# Antibody variants against an oyster YqaJ domain protein

The target is the YqaJ viral recombinase domain-containing protein from Ostreidae.

Target sequence: MQAYNIQPEILEVKCPYSAKDKTIAEAVETIADFCLEIQEFCGERTYKLKENHPYYDQVQGQLFVSNKLACDFVVWTPKDFVIVRIPQDIVWQSNISVLTDFYFHKCVPHLQQ

Starting Fv, with its heavy (HC) and light (LC) chains each numbered sequentially: VH: EVQLVESGGGLVQPKGSLKLSCAASGFVFLVHSMNWVRQAPGKGLEWVARIRNFRKNYVTYYADSVKDRFTISRDDSQSMLYLQMNNLKTEDTAMYYCVRIIGGYWGQGTSVTVSS VL: DIQMTQSPASLSASVGETVTITCRASGNIKNYLAWFQQKQGKSPQLLVYNANKLADGVPSRFSGSGSGTQYSLKINSLQPEDFGSYYCQHGYGKSHTFGGGTKLEIK

Folding the sequences together gives this model.
Amino acid sequence: MQAYNIQPEILEVKCPYSAKDKTIAEAVETIADFCLEIQEFCGERTYKLKENHPYYDQVQGQLFVSNKLACDFVVWTPKDFVIVRIPQDIVWQSNISVLTDFYFHKCVPHLQQ
Amino acid sequence: EVQLVESGGGLVQPKGSLKLSCAASGFVFLVHSMNWVRQAPGKGLEWVARIRNFRKNYVTYYADSVKDRFTISRDDSQSMLYLQMNNLKTEDTAMYYCVRIIGGYWGQGTSVTVSS
Amino acid sequence: DIQMTQSPASLSASVGETVTITCRASGNIKNYLAWFQQKQGKSPQLLVYNANKLADGVPSRFSGSGSGTQYSLKINSLQPEDFGSYYCQHGYGKSHTFGGGTKLEIK
């Protein structure tokens, strides 16, 4: 008998060596290609994973193949850490459909020749 | 999706006590400051209390109107926010909202009526 | 604590008009100001944060402005769905107090 227990999120932890001696806020300020950006909201600070960073594609790929709805994305240093929830991106997933359609309409007929 | 669901409201007599709860889901509760905001019938919004996250050692702040009577607390393992209300007064009658300020997320509220 | 003085307390306007609501803080709040819309019987909805940033999904006819102690919400070309109550809230320091509210009614 299969168990039907679907968890809505995955966990991903990054420990970037370039930030080992920094807080996350310091890393955002001083490391040019750091994966997070800071957003202030009425005196409160929040973090967001940059959508143009390769970690975003990694997270969305993992969500797609695992059939999960969100990722709790942790960036950790010895000085502190942050957790960012990243939901599945339906627009990003449409890229998979485009690539799949390309493969079956363009590549497969060529391979059978 | 972010959800905040309040409960524990009801009718209570003056000088009584009541504990409100808020169940949070859809976000990482432990890294957020949380708030209670109330609205008396036909009146405006009144901020009640704030509790910071574990990094700020759960520091709490209160509006003067409720200080020393109300206690805000949280349970990060269960993603729960609480408001213990003691020595209730008729002017505490309101809809009480659980609020995450970042992103502007509000629950639907729980009603508290303080009357003899 | 910083006190918020919101004006006007009520406002009547017609569809298509432009209106402005103001908030004055008793001290500098460094643009940590939000604007909320509340329809009767509903929870408030965020319109503007950090004084001038539109929240996701909010129509561009809404705009926020101001700095220091004086802030405004402007609604261009009023639509029927814009009638309701509006509140400012500061996020500076310990307390996060609200303005007294503005009831926007159809003329």
């Amino acid at each position: 008998m299969q168990a039907y227990n679907i968890q809505p999120e995955i966990l991903e932890v990054k420990c970037p060596y370039s930030a080992k001696d920094k807080t996350i806020a310091e890393a955002v300020e001083t490391i040019a290609d750091f994966c997070l950006e800071i957003q202030e909201f009425c005196g409160e600070r929040t973090y967001k994973l940059k959508e143009n960073h390769p970690y975003y594609d990694q997270v969305q790929g993992q969500l797609f193949v695992s059939n999960k709805l969100a990722c709790d994305f942790v960036v950790w240093t010895p000085k502190d850490f942050v957790i960012v929830r990243i939901p599945q991106d339906i627009v990003w997933q449409s890229n998979i459909s485009v690539l799949t359609d390309f493969y079956f309409h363009k590549c497969v007929p060529h391979l059978q020749q | 999706e972010v959800q905040l669901v309040e409960s524990g409201g009801g009718l209570v007599q003056p000088k009584g006590s009541l504990k409100l709860s808020c169940a949070a889901s859809g976000f990482v509760f432990l890294v957020h400051s949380m708030n209670w905001v109330r609205q008396a019938p036909g009146k405006g919004l009144e901020w009640v209390a704030r509790i910071r996250n574990f990094r700020k050692n759960y520091v709490t702040y209160y509006a003067d109107s409720v200080k020393d009577r109300f206690t805000i607390s949280r349970d990060d393992s269960q993603s729960m926010l609480y408001l213990q209300m003691n020595n209730l007064k008729t002017e505490d009658t309101a809809m009480y909202y659980c609020v995450r300020i970042i992103g502007g997320y509000w629950g639907q509220g729980t009603s508290v009526t303080v009357s003899s | 604590d910083i006190q918020m003085t919101q004006s006007p307390a009520s406002l009547s306007a017609s569809v298509g008009e432009t209106v402005t609501i103001t908030c004055r803080a008793s001290g500098n709040i460094k643009n940590y100001l939000a604007w909320f819309q509340q329809k009767q019987g509903k929870s408030p909805q965020l319109l503007v944060y950090n004084a001038n940033k539109l929240a996701d999904g909010v129509p561009s006819r809404f705009s926020g402005s101001g700095s220091g102690t004086q802030y405004s919400l402007k609604i261009n070309s009023l639509q029927p769905e814009d009638f309701g109550s509006y509140y400012c809230q500061h996020g500076y320091g310990k307390s996060h107090t609200f303005g007294g509210g503005t009831k926007l009614e159809i003329k």

Nothing here has been tested at the bench, so all structures and effects on binding are model predictions.

## LC CDR1 and the target's E40–G43 stretch

LC L33->M leaves predicted affinity essentially unchanged. Leucine and methionine both only graze target C42, so exchanging these similar hydrophobic side chains adds little to the interface. The parent sequence stays.

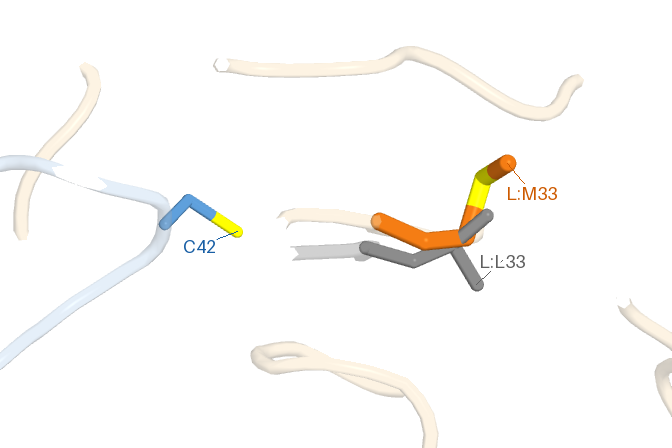
LC L33->M beside target C42, with the old side chain in gray, the new one in orange and the target in blue. The close-ups each come from a single predicted structure, whose polar contacts are dashed; the text goes by what most predictions agree on, which may be fewer bonds.

With LC Y32->R, predicted affinity rises. The tyrosine hydrogen-bonds to target E40 and lies against C42 and G43. Arginine keeps the latter contacts and forms a salt bridge with E40, while the HC G26 backbone gains a hydrogen bond to target R85. Pairing a positive charge with the glutamate plausibly helps, and this variant becomes the parent sequence.

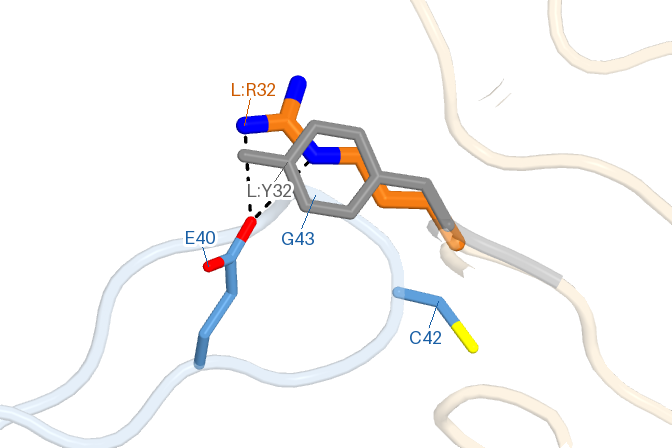
LC Y32->R with target E40, C42 and G43.

## The CDR3 loops and HC CDR1

HC I101->L/LC G91->D is predicted to bind far more weakly. In the parent sequence, HC I101 touches target E44 and LC G91 skims C42 and G43, but the variant cannot be placed reliably on the target. An aspartate may be unwelcome near this acidic stretch, although the reshaped side chain at HC 101 could also be responsible.

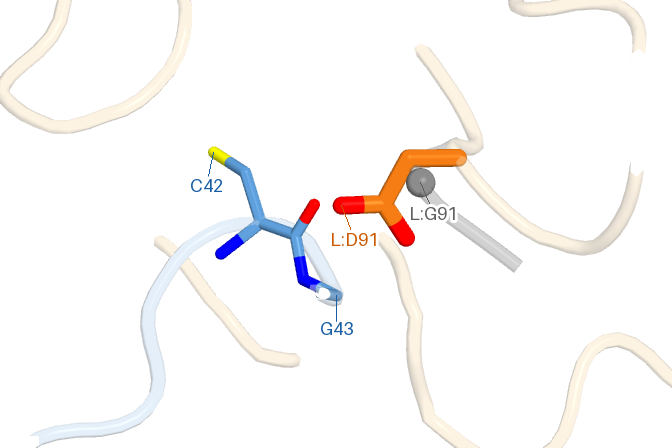
LC G91->D near target C42 and G43.

For HC L30->Y, predicted affinity falls sharply. The CDR1 leucine rests against target Q2, whereas tyrosine yields no dependable complex. With no new contacts to inspect, one can only infer that a rigid aromatic ring fits poorly here.

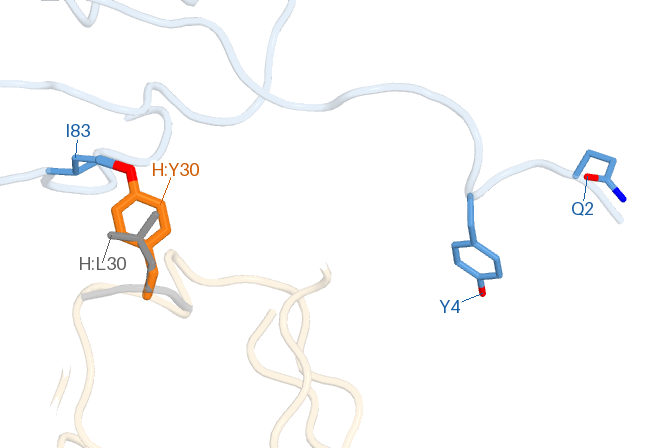
HC L30->Y with target Q2, Y4 and I83.

HC L30->M comes out level in the prediction. The contact moves from target Q2 to Y4, so flexible methionine seems to trade one partner for another without a net gain. The parent sequence keeps leucine.

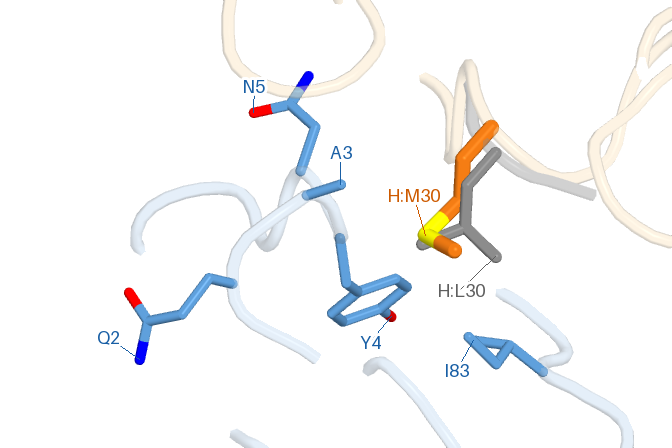
HC L30->M near target Q2, Y4 and I83.

HC G103->V comes out behind in the prediction. Valine makes fuller contact with target F41 than this CDR3 glycine does, but LC L46 loses its own contact with F41, and the hydrogen bond from HC G26 to target R85 disappears. The added bulk probably disturbs the surrounding fit, and glycine stays.

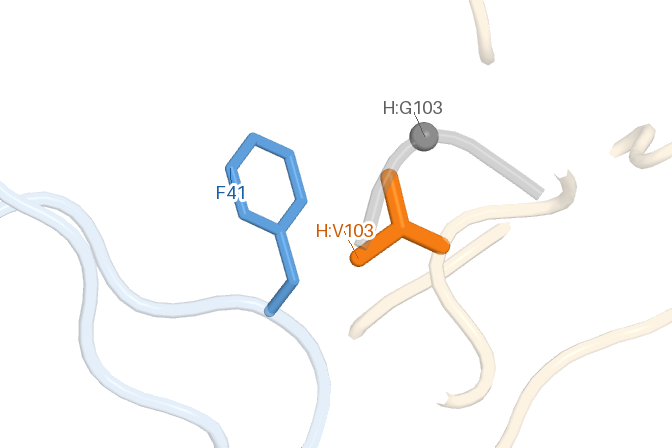
HC G103->V next to target F41.

Predicted affinity falls steeply with HC I102->R/LC Y49->F. Both original residues lie against target F41, with HC I102 also reaching E44, and the variant has no trustworthy binding mode. A long cationic side chain may disrupt this cluster, or the framework tyrosine's hydroxyl may matter. The two effects cannot be separated.

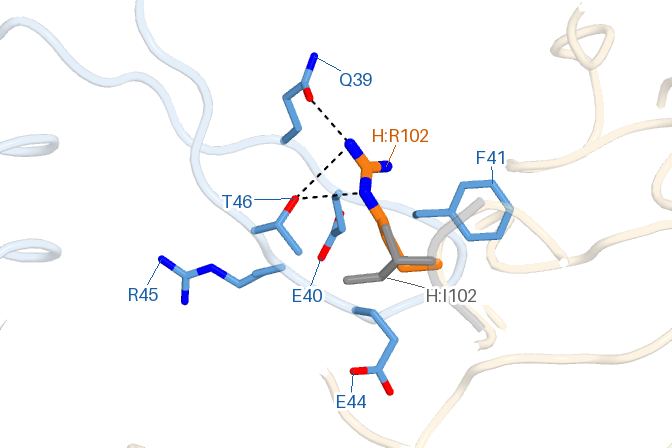
HC I102->R among target F41, E44 and their neighbors.

HC I101->V/LC I29->V/LC L33->V/LC G91->H makes no real difference to predicted affinity. HC 101 shifts from target E44 to F41, and LC H91 meets C42 more fully than glycine does. LC 29 still has no lasting target contact, and LC 33 stays marginal.

Meanwhile, three interactions vanish: HC G26 with target R85, HC V31 with I83, and the LC R32 salt bridge with E40. Gains and losses may cancel, and none of these replacements is kept.

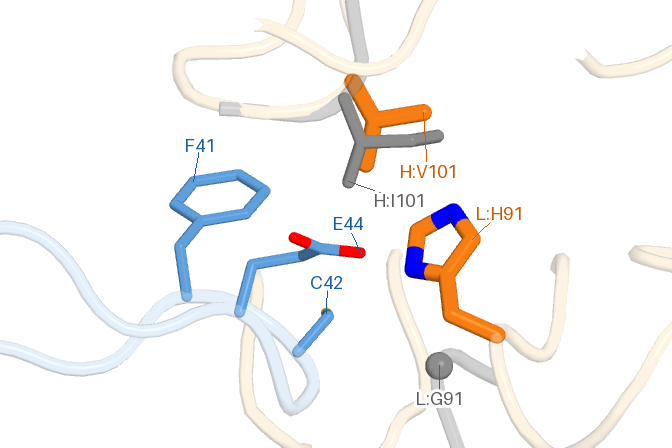
HC I101->V and LC G91->H with target F41, C42 and E44.

HC L30->I is predicted to bind about as tightly as the parent sequence. Isoleucine leans on target I83 instead of Q2. Three non-aromatic hydrophobic residues now perform alike here despite different partners, suggesting that no single contact is decisive. Leucine remains.

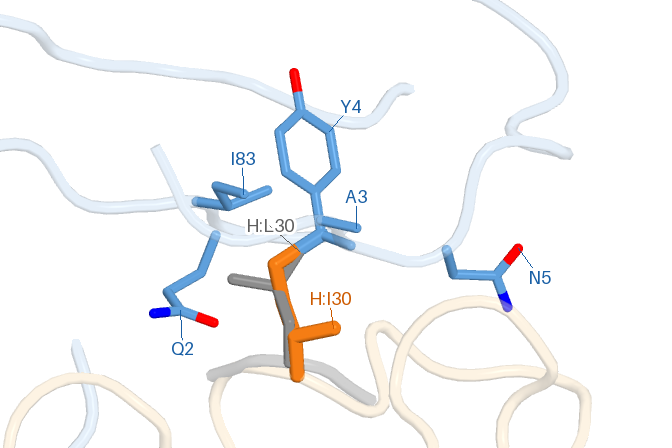
HC L30->I near target Q2, Y4 and I83.

With HC I102->E, predicted affinity holds steady. Isoleucine contacts target F41 and E44, while glutamate contacts F41 and T46. Its methylene groups may supply enough nonpolar surface while the carboxylate avoids E44. The position can evidently accept a charge, but this one is not carried forward.

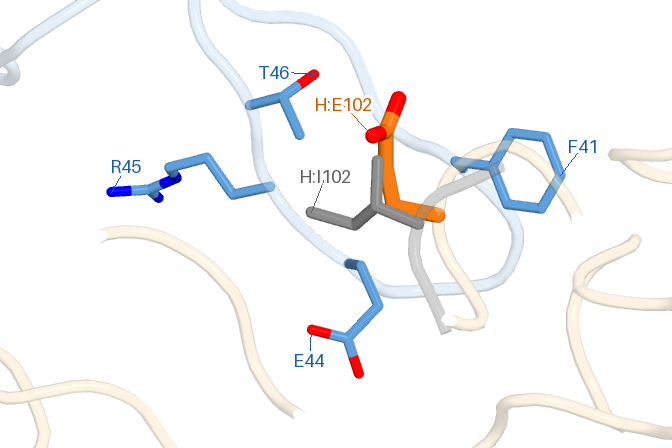
HC I102->E with target F41, E44 and T46.

LC G91->F comes out ahead in the prediction. Where glycine only brushes target C42 and G43, phenylalanine sets a ring against C42, probably filling unused space with nonpolar surface. The gain comes despite losing the salt bridge between LC R32 and target E40, so that bridge appears dispensable. This is the new parent sequence.

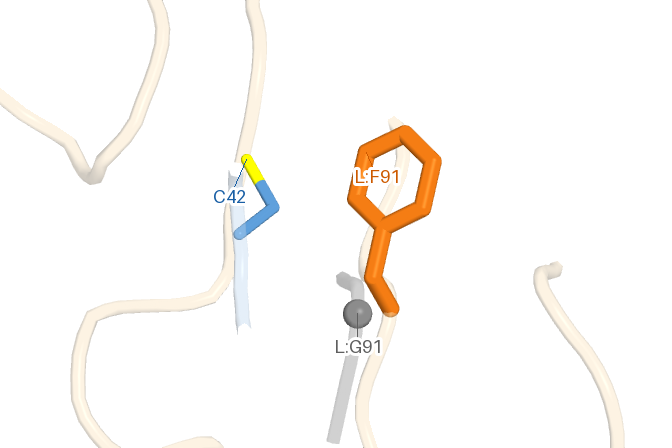
LC G91->F beside target C42.

## The CDR2 loops and their neighbors

LC N50->E comes out far behind in the prediction. The CDR2 asparagine hydrogen-bonds to the backbone of both target E40 and C42, while glutamate retains only the C42 bond. Losing the amide donor and bringing a negative charge near E40 are likely costs. A new hydrogen bond from HC S33 to target E44 does not compensate.

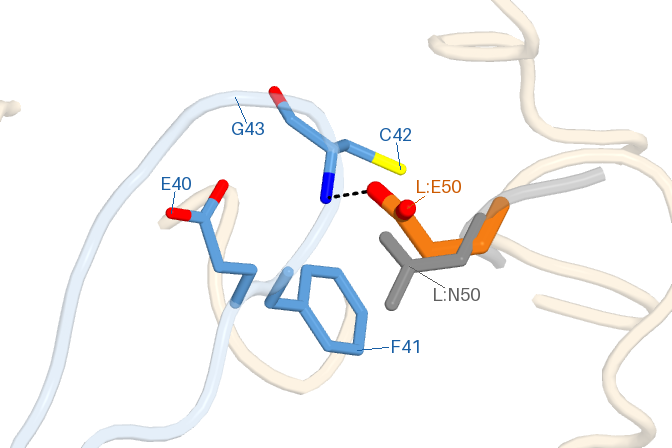
LC N50->E along target E40, F41, C42 and G43.

HC V28->Y/HC S33->W/HC I102->Y/LC N50->W is predicted to bind much more weakly. In the parent sequence, HC V28 covers target I83 and R85, HC S33 just reaches E44, HC I102 contacts F41, E44 and T46, and LC N50 makes its backbone hydrogen bonds. With four large aromatics, no convincing complex emerges. Crowding is plausible, but no individual replacement can be blamed.

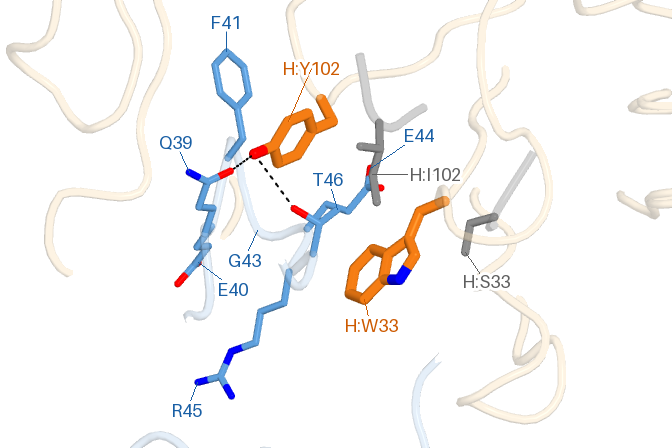
HC I102->Y and HC S33->W around target F41, E44 and T46.

Predicted affinity rises with HC L30->M/HC R55->K. At HC 30, both residues now make only glancing contact with target I83. In CDR2, lysine preserves arginine's hydrogen bond to the target F81 backbone and adds a salt bridge with D80, perhaps because its shorter reach suits that spacing.

The bridge is an appealing explanation, since methionine alone was neutral in an earlier parent sequence, but lysine is not tried by itself. Both replacements are carried forward.

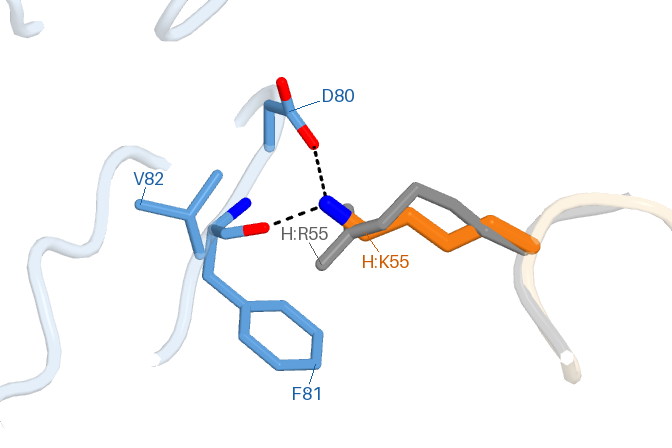
HC R55->K with target D80, F81 and V82.

## The HC contact surface and LC residues near target C42

HC V31->M/HC R50->Y/HC I102->V/LC I29->V is predicted to bind more tightly. Methionine extends the HC 31 contact from target I83 to V82 as well, and valine at HC 102 keeps F41, E44 and T46. HC 50 remains at the fringe of E44, and LC 29 still has no persistent target partner.

Elsewhere, HC M30 settles against target F81 and HC S33 hydrogen-bonds to E44. Broader coverage of the hydrophobic F81–I83 strand may explain the gain, but the credit belongs to the set, and all four enter the parent sequence.

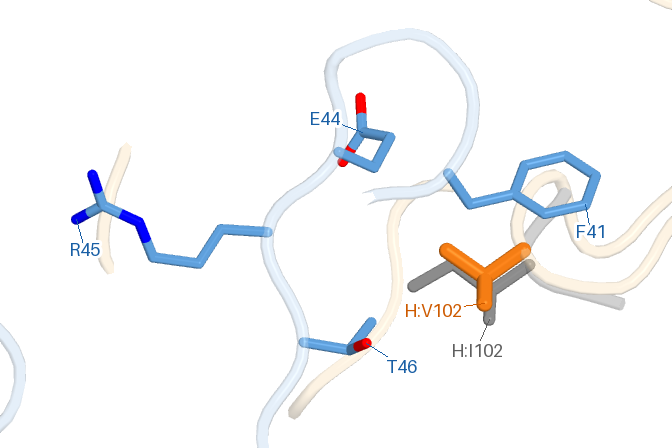
HC I102->V with target F41, E44 and T46.

LC L33->R/LC F91->L ties with the parent sequence in the prediction. LC 33 stays only loosely in touch with target C42, and leucine takes over phenylalanine's contact with that cysteine. An aromatic ring therefore seems optional at LC 91, at least in this pairing. Neither replacement is adopted.

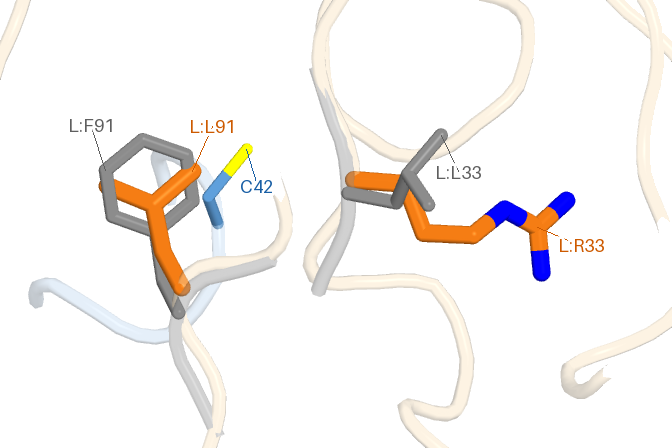
LC F91->L and LC L33->R near target C42.

## What the target asks of a binder

The best design carries HC L30->M/V31->M/R50->Y/R55->K/I102->V and LC I29->V/Y32->R/G91->F. It comes out far ahead of the starting Fv in the prediction, with a confidently modelled interface.

Final sequence: VH: EVQLVESGGGLVQPKGSLKLSCAASGFVFMMHSMNWVRQAPGKGLEWVAYIRNFKKNYVTYYADSVKDRFTISRDDSQSMLYLQMNNLKTEDTAMYYCVRIVGGYWGQGTSVTVSS VL: DIQMTQSPASLSASVGETVTITCRASGNVKNRLAWFQQKQGKSPQLLVYNANKLADGVPSRFSGSGSGTQYSLKINSLQPEDFGSYYCQHFYGKSHTFGGGTKLEIK

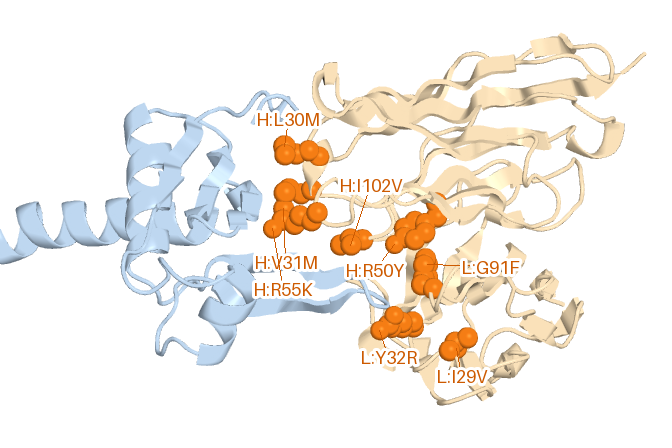
The final complex, with the target in pale blue, the binder in pale orange and side chains that differ from the start as orange spheres.

The predictions favor a binder that covers two patches. On the target's E40–T46 hairpin, F41 is surrounded by HC I101 and V102 and by LC framework residues L46 and Y49. Mostly nonpolar side chains suit this cluster, with glycine at HC 103 apparently leaving room for it. Target C42 favors a sizeable hydrophobic neighbor at LC 91, such as phenylalanine or possibly leucine.

Around that cluster, the predictions favor asparagine at LC 50 for its two backbone hydrogen bonds. Arginine is preferred to tyrosine at LC 32, where it covers target C42 and G43 even without its salt bridge. The small HC S33 supplies a hydrogen bond to target E44.

On the target's D80–R85 strand, the favored design places hydrophobic HC V28, M30, M31 and F54 over F81, V82 and I83, while HC K55 pairs with D80 and the F81 backbone.

The clearest things to avoid, by prediction, are tyrosine at HC 30, valine at HC 103 and glutamate at LC 50. Aspartate at LC 91, and arginine or tyrosine at HC 102, are also suspect, though they appear only alongside other replacements.